# A nanobody at the strand edge of a bacterial DUF2513 protein

The target is a bacterial DUF2513 domain-containing protein, or possibly one domain of it. All structures here are modelled, and every effect on binding comes from computation rather than experiment.

Target sequence: MKRDLELIRDLLFAIEASPEVDMVASLREKGYSEEQVGFHSYLLGDAEYARVIDVTTMGHVLPQALAINLTWKGYEFLDSARESNRWKKAKGALSKVGNTSFDVIVALLKEYAKQELGL

Starting nanobody (VHH): QVQLVETGGGSVQAGDSLTLSCAASERLDIGFEIGWYRQVPGKEREPVAALNLFINETNYADSVEGRFTISRDNAKNTMYLRMSSLKPEDTAVYYCAAREIIGVRHSEYYWGQGTQVTVSS

This is the structural model for those sequences.
Amino acid sequence: MKRDLELIRDLLFAIEASPEVDMVASLREKGYSEEQVGFHSYLLGDAEYARVIDVTTMGHVLPQALAINLTWKGYEFLDSARESNRWKKAKGALSKVGNTSFDVIVALLKEYAKQELGL
Amino acid sequence: QVQLVETGGGSVQAGDSLTLSCAASERLDIGFEIGWYRQVPGKEREPVAALNLFINETNYADSVEGRFTISRDNAKNTMYLRMSSLKPEDTAVYYCAAREIIGVRHSEYYWGQGTQVTVSS
Repeated sequence: MKRDLELIRDLLFAIEASPEVDMVASLREKGYSEEQVGFHSYLLGDAEYARVIDVTTMGHVLPQALAINLTWKGYEFLDSARESNRWKKAKGALSKVGNTSFDVIVALLKEYAKQELGL
Repeated sequence: QVQLVETGGGSVQAGDSLTLSCAASERLDIGFEIGWYRQVPGKEREPVAALNLFINETNYADSVEGRFTISRDNAKNTMYLRMSSLKPEDTAVYYCAAREIIGVRHSEYYWGQGTQVTVSS
């Protein structure tokens, strides 16, 4: 399964909105499968952007996790990704070089924010 | 470090029932998944049953669904595998297992030494 950066962004928002908003139901409503949500939650946990529970079963081909809450690092990523134009620009740049590192995405978003402020 | 000890293995006939027990050296809390694996000589160890203590959900291999039941004692130091309608194909060494499930680190499993189950036709 390819990593989906839009799902990562949607997942960060959904975790922030939980438990008041049912995270899995909201992401399913956007057309993501349970397996996609579970795998991308696993990736956020692996990268330490979220605290997660490993819920992988015998029937799963890919690791699955259930997100509990964002870490501080996760909130910084989410805040960097909030502005839609900056997000689109960062995705475009990363697609040209084939990079999907979360740390690189965050660094690029922060650089664009600095340029917009004239810093 | 968690130590696990299986008991209750033995020889039975097809159609019989058998219950395996696993004692843990310390209390396993909701941060764990507990389970049973089995291995036939010359084959890889395969999962049989698991209980995720955080979400309190069980899952089973297709080959044992409806025949085997994983459970644990309320004291939380002992878990069980109740095996019914046993078949010769269930002949294997059965291993008790536990792993941490908070986070997604490369957690190693804690394993017991195994107990032999032999089912004769």

Residues are numbered sequentially along each chain, without an antibody numbering scheme.

The binder's CDR3 lies along a target strand, where Ile101 and Gly103 make backbone hydrogen bonds with the target's Asp54 and Val52. Binder Arg99 forms a salt bridge with Asp54, Ile102 rests on target Ile53, and Val104 meets a target helix at Tyr42, Gly45 and Asp46.

In CDR2, Asn52 hydrogen-bonds to the backbone of target Asp54, while Phe54 and Ile55 lie against target Ile53 and Val55. Binder Asn59 touches target Thr57 and hydrogen-bonds to the backbone of Met58, whose residue also meets the binder's framework at Pro47.

Each design adds substitutions to the parent sequence, meaning the best so far.

## CDR3 against the strand and helix

F54V, I101V and V104I in the binder are expected to raise affinity for the target. Ile104 keeps the helix contacts and also reaches target Val52, suggesting that its extra carbon fills space between helix and strand. Binder Val54 still touches target Ile53. Val101 keeps its backbone bond and packing with target Asp54, though it and binder Ile102 lose Ile53. The gain belongs to the three substitutions together, and this design becomes the parent sequence.

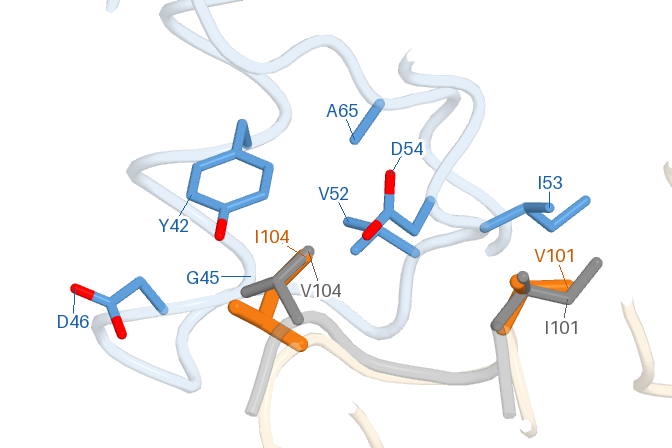
V104I and I101V near target Tyr42, Gly45, Asp46 and Val52 to Asp54, with old side chains gray, new ones orange and target residues blue. In every panel, a dashed line is a polar contact in that particular model; the text goes by what most predictions agree on, which may be fewer bonds.

All told, the I55P, I104Y and R105K variant is predicted to bind far more weakly. In the parent, Ile55 rests on target Val55, Ile104 sits between helix and strand, and Arg105 pairs with target Glu48. The variant has no reliable pose, so its contacts cannot be read. Proline may distort CDR2, or tyrosine may be too bulky for its site. The parent stays.

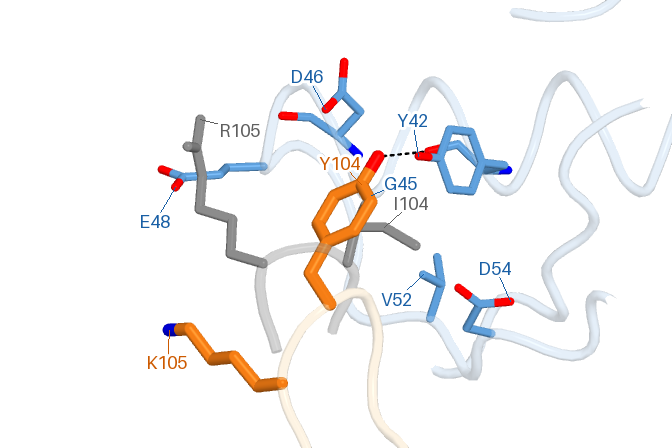
I104Y and R105K near target Tyr42, Gly45, Asp46, Glu48, Val52 and Asp54.

With N52K, G103Y and I104V, the modelled interaction is greatly weakened, and the design is set aside. No dependable placement emerges. Binder Asn52 and Gly103 both bond to the target's backbone in the parent, and much larger residues could disturb that close approach. Valine also shortens the side chain that reaches target Val52.

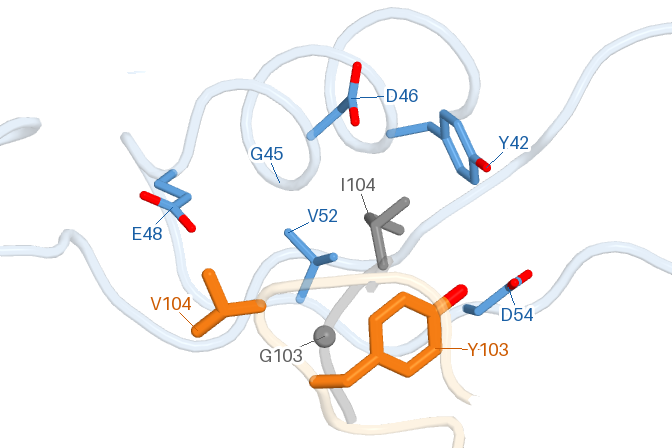
I104V and G103Y, laid onto the parent's pose, near target Tyr42, Gly45, Asp46, Glu48, Val52 and Asp54.

The sequence containing E33G and V101L is predicted to bind more loosely, so the parent is kept. Leu101 preserves the backbone bond and packing with target Asp54. In CDR1, Gly33 gives up glutamate's faint touch on target Thr56, and binder Asn59 stops packing on target Met58. These small changes explain little, though glycine may loosen CDR1, and leucine lacks the branching near the backbone that suits valine to an extended chain.

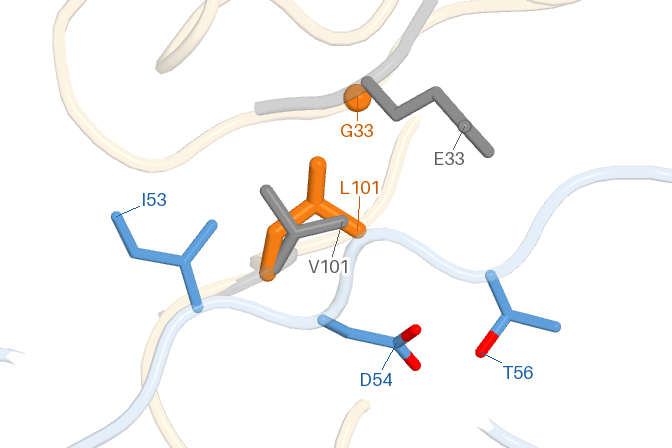
V101L and E33G beside target Ile53, Asp54 and Thr56.

V101T with I104V is strongly unfavorable in the prediction and is not carried forward. The variant cannot be positioned with confidence. Threonine resembles valine in shape but puts a hydroxyl where a methyl group was, beside target Asp54. Since Val104 is compatible with the starting pose, suspicion falls on threonine or on the combination.

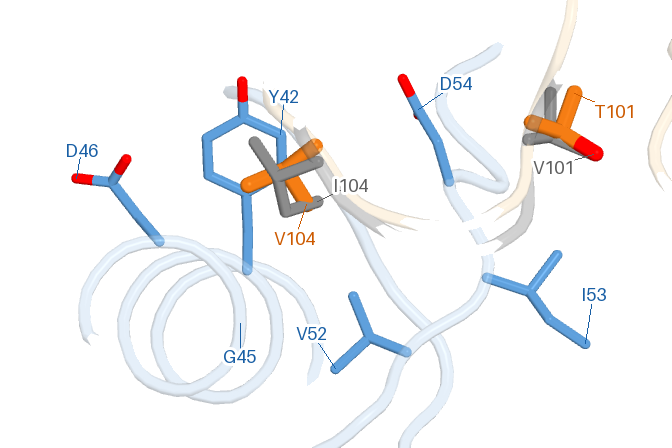
I104V and V101T near target Tyr42, Gly45, Asp46 and Val52 to Asp54.

For V101I, G103F and I104Q, predicted affinity drops sharply, and the parent stands. Here a pose survives, with Ile101 and Phe103 retaining their backbone bonds to the target strand. Gln104, however, only grazes target Asp46 and loses Tyr42, Gly45 and Val52, while binder Asn59 loses its packing on target Met58. Backbone pairing alone appears insufficient, although the lost packing at 104 could reflect either polar glutamine or its bulky new neighbor.

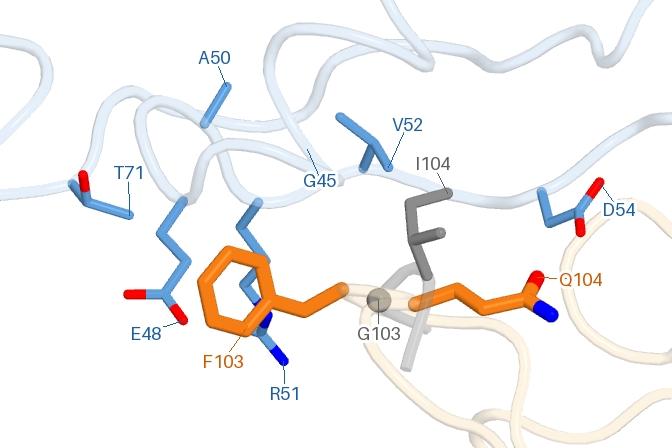
I104Q and G103F among target Gly45, Glu48, Ala50, Arg51, Val52, Asp54 and Thr71.

## Around the target's Asp54 and the loop beyond

E33I, I55F and R99Y are expected to lower affinity greatly, and none is retained. The model finds no convincing arrangement. Tyrosine cannot replace the charge that Arg99 offers target Asp54, while the other substitutions alter the residues facing target Thr56 and Val55. Any of the three could contribute.

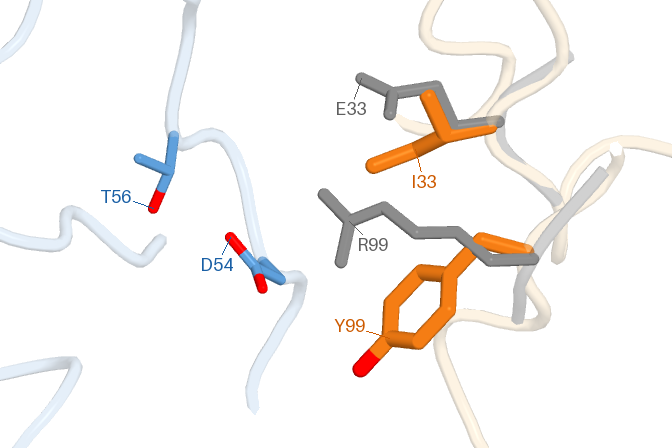
R99Y and E33I, laid onto the parent's pose, beside target Asp54 and Thr56.

The R99Y and R105S variant is also predicted to bind far more weakly, again without a trustworthy pose. It removes the positive charges that pair with target Asp54 and Glu48 in the parent. Both designs with Tyr99 fare badly, which suggests that this acidic surface needs a cationic partner, though neither isolates the substitution. The parent is unchanged.

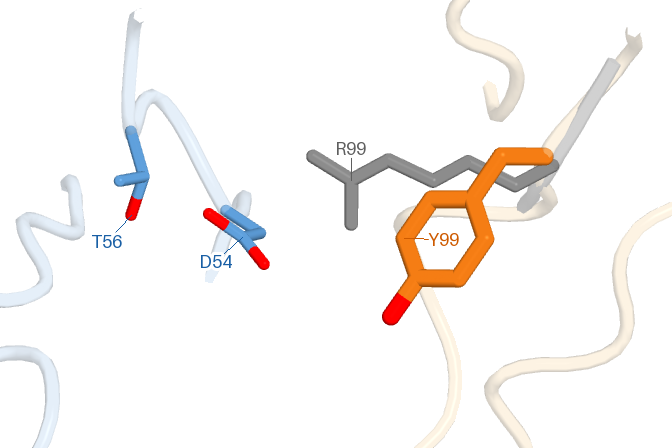
R99Y, laid onto the parent's pose, beside target Asp54 and Thr56.

With N59Y and I104S, the computed interaction is severely weakened, and the design is dropped. Its placement is uncertain. Tyrosine replaces the small amide that bonds to the backbone of target Met58, and serine offers little nonpolar surface to target Tyr42 and Val52. The pair may thus undermine both ends of the interface.

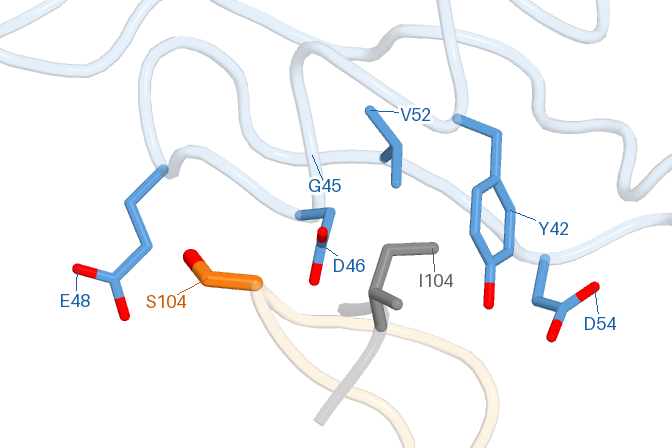
I104S, laid onto the parent's pose, near target Tyr42, Gly45, Asp46, Glu48, Val52 and Asp54.

The sequence containing R99K and S107R is predicted to bind more tightly. Lys99 only brushes target Asp54, but Arg107 takes over the salt bridge, packs against Asp54 and hydrogen-bonds to target Tyr42. Ser107 had no stable contact. Arginine's long reach and broad charged tip plausibly let it link strand and helix, outweighing binder Asn59's lost packing on target Met58. Both substitutions enter the parent sequence.

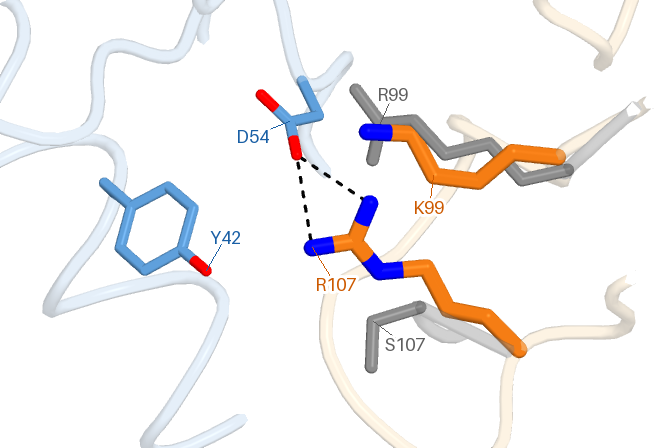
S107R and R99K beside target Tyr42 and Asp54, with the old binder laid onto the new pose.

## CDR2 and CDR3 along the strand and loop

N52H, N59F and V101Q together are predicted to be highly unfavorable, leaving the parent in place. No clear pose is found. In the parent, these positions all hydrogen-bond to the target's backbone, at Asp54 or Met58. Rings may fit poorly where the asparagines sit, and phenylalanine's side chain cannot make such a bond.

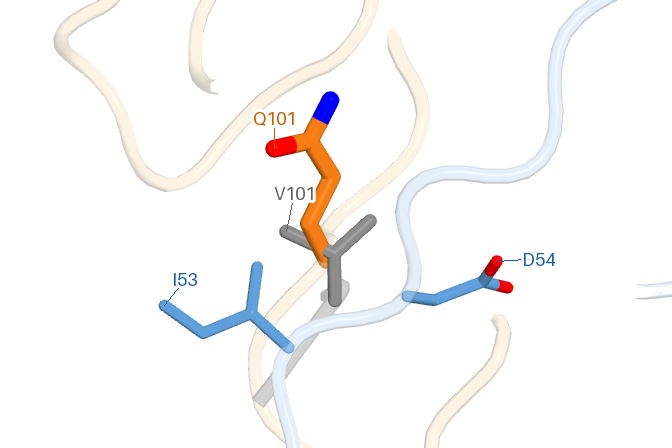
V101Q beside target Ile53 and Asp54.

For I55R and I102F, expected affinity falls steeply, and neither is kept. The complex has no well-defined geometry. The parent's Ile55 lies on target Val55, and its Ile102 now lies on target Arg51 and Ile53. A charge against valine, or a rigid ring against the strand, could spoil this aliphatic packing.

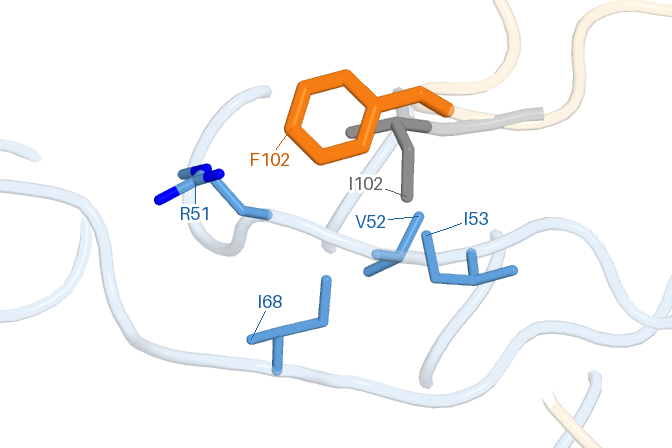
I102F near target Arg51, Val52, Ile53 and Ile68.

V54F, I102L and I104V are expected to lower affinity, so the parent holds. Binder Phe54 touches target Ile53 just as valine does, but Leu102 loses target Arg51 and Val104 loses target Val52. Binder Arg107 also gives up its bond to Tyr42 and its packing on Asp54. Even conservative swaps seem to loosen the fit, consistent with a benefit from isoleucine at 102 and 104.

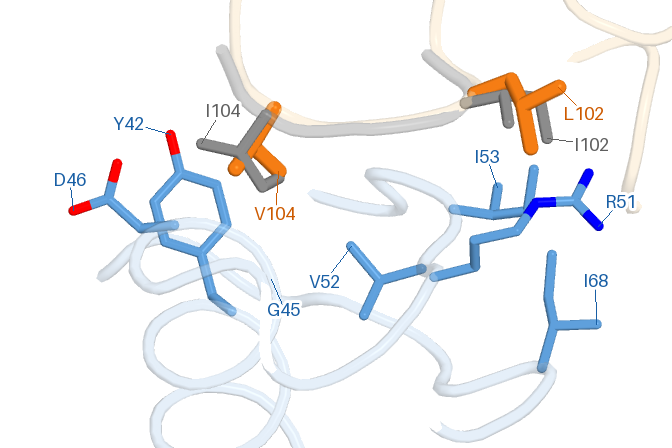
I104V and I102L near target Tyr42, Gly45, Asp46, Arg51, Val52, Ile53 and Ile68.

The E33Y, N52Y and N59V variant is predicted to bind much more weakly and is discarded. It settles into no credible pose. Both CDR2 asparagines that bond to the target's backbone are again replaced, and a large ring takes the place of Glu33 near target Thr56. Lost hydrogen bonds and crowding are both possible causes.

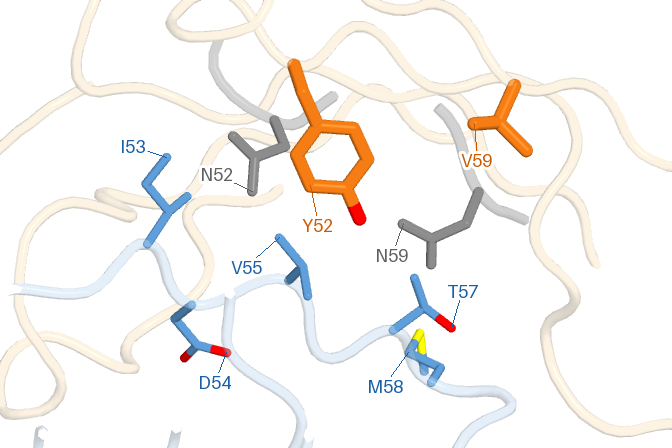
N52Y and N59V along target Ile53, Asp54, Val55, Thr57 and Met58.

With E33P, N59H and I102F, the modelled interaction is much weaker, and the parent remains. The binder's position is again unresolved. Proline restricts the CDR1 backbone, histidine changes the fit to target Thr57 and Met58, and phenylalanine again replaces the isoleucine on target Arg51 and Ile53. Their effects cannot be separated.

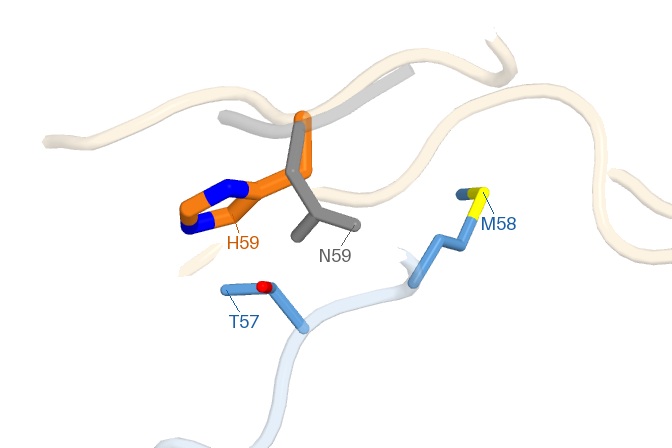
N59H, laid onto the parent's pose, beside target Thr57 and Met58.

The sequence containing T58A and E108Y is predicted to bind about as tightly as the parent, which is retained. Neither binder position contacts the target consistently, before or after. Binder Arg107 does lose its bond to target Tyr42 and its packing on Asp54, so those contacts may matter less than its salt bridge, which persists.

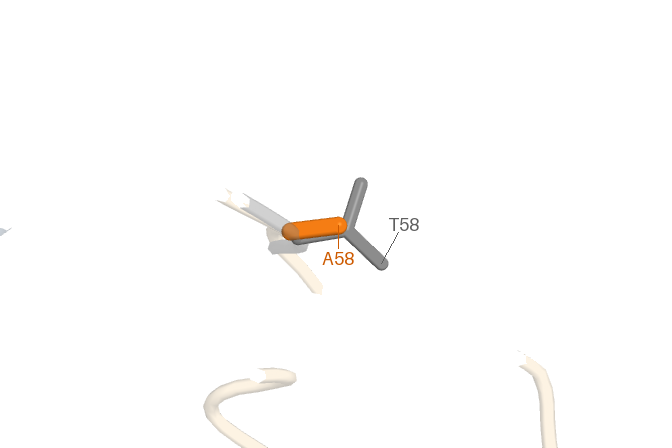
T58A, with no target residue close enough to be drawn.

## The interface as a whole

The best design carries F54V, R99K, I101V, V104I and S107R. It is predicted to bind far better than the starting nanobody, with moderate confidence in the modelled interface. In this model, binder Arg105 engages target Asp46 through a salt bridge, packing and a hydrogen bond to its backbone.

Final sequence: QVQLVETGGGSVQAGDSLTLSCAASERLDIGFEIGWYRQVPGKEREPVAALNLVINETNYADSVEGRFTISRDNAKNTMYLRMSSLKPEDTAVYYCAAKEVIGIRHREYYWGQGTQVTVSS

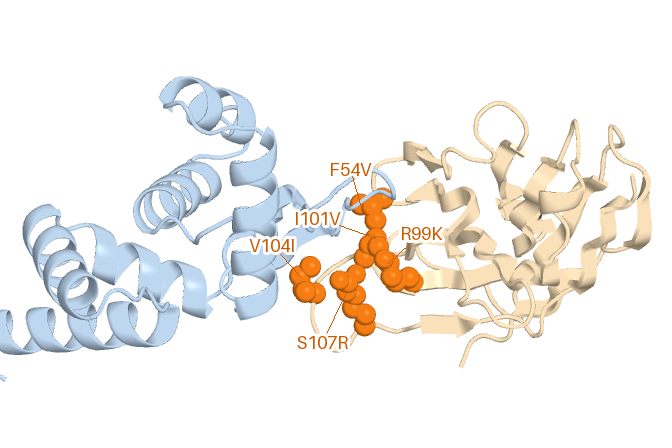
The final complex, with the target pale blue, the binder pale orange and side chains that differ from the start as orange spheres.

The predictions favor a CDR3 that pairs with the backbone of target Val52 and Asp54, using a compact valine at 101 and glycine at 103. They favor isoleucine at 102, over target Arg51 and Ile53, and at 104, between the helix and target Val52. Arginines at 105 and 107 complement target Asp46 and Asp54. In CDR2, the favored set is asparagine at 52 and 59 for hydrogen bonds to the target's backbone, with aliphatic residues at 54 and 55 against target Ile53 and Val55.

Because substitutions always come in groups, the cautions are inferences. The predictions disfavor rings at binder positions 102 to 104, polar residues at 101 or 104, proline or bulk at 55, replacing either of those asparagines, and leaving the target's acidic residues without a positive partner.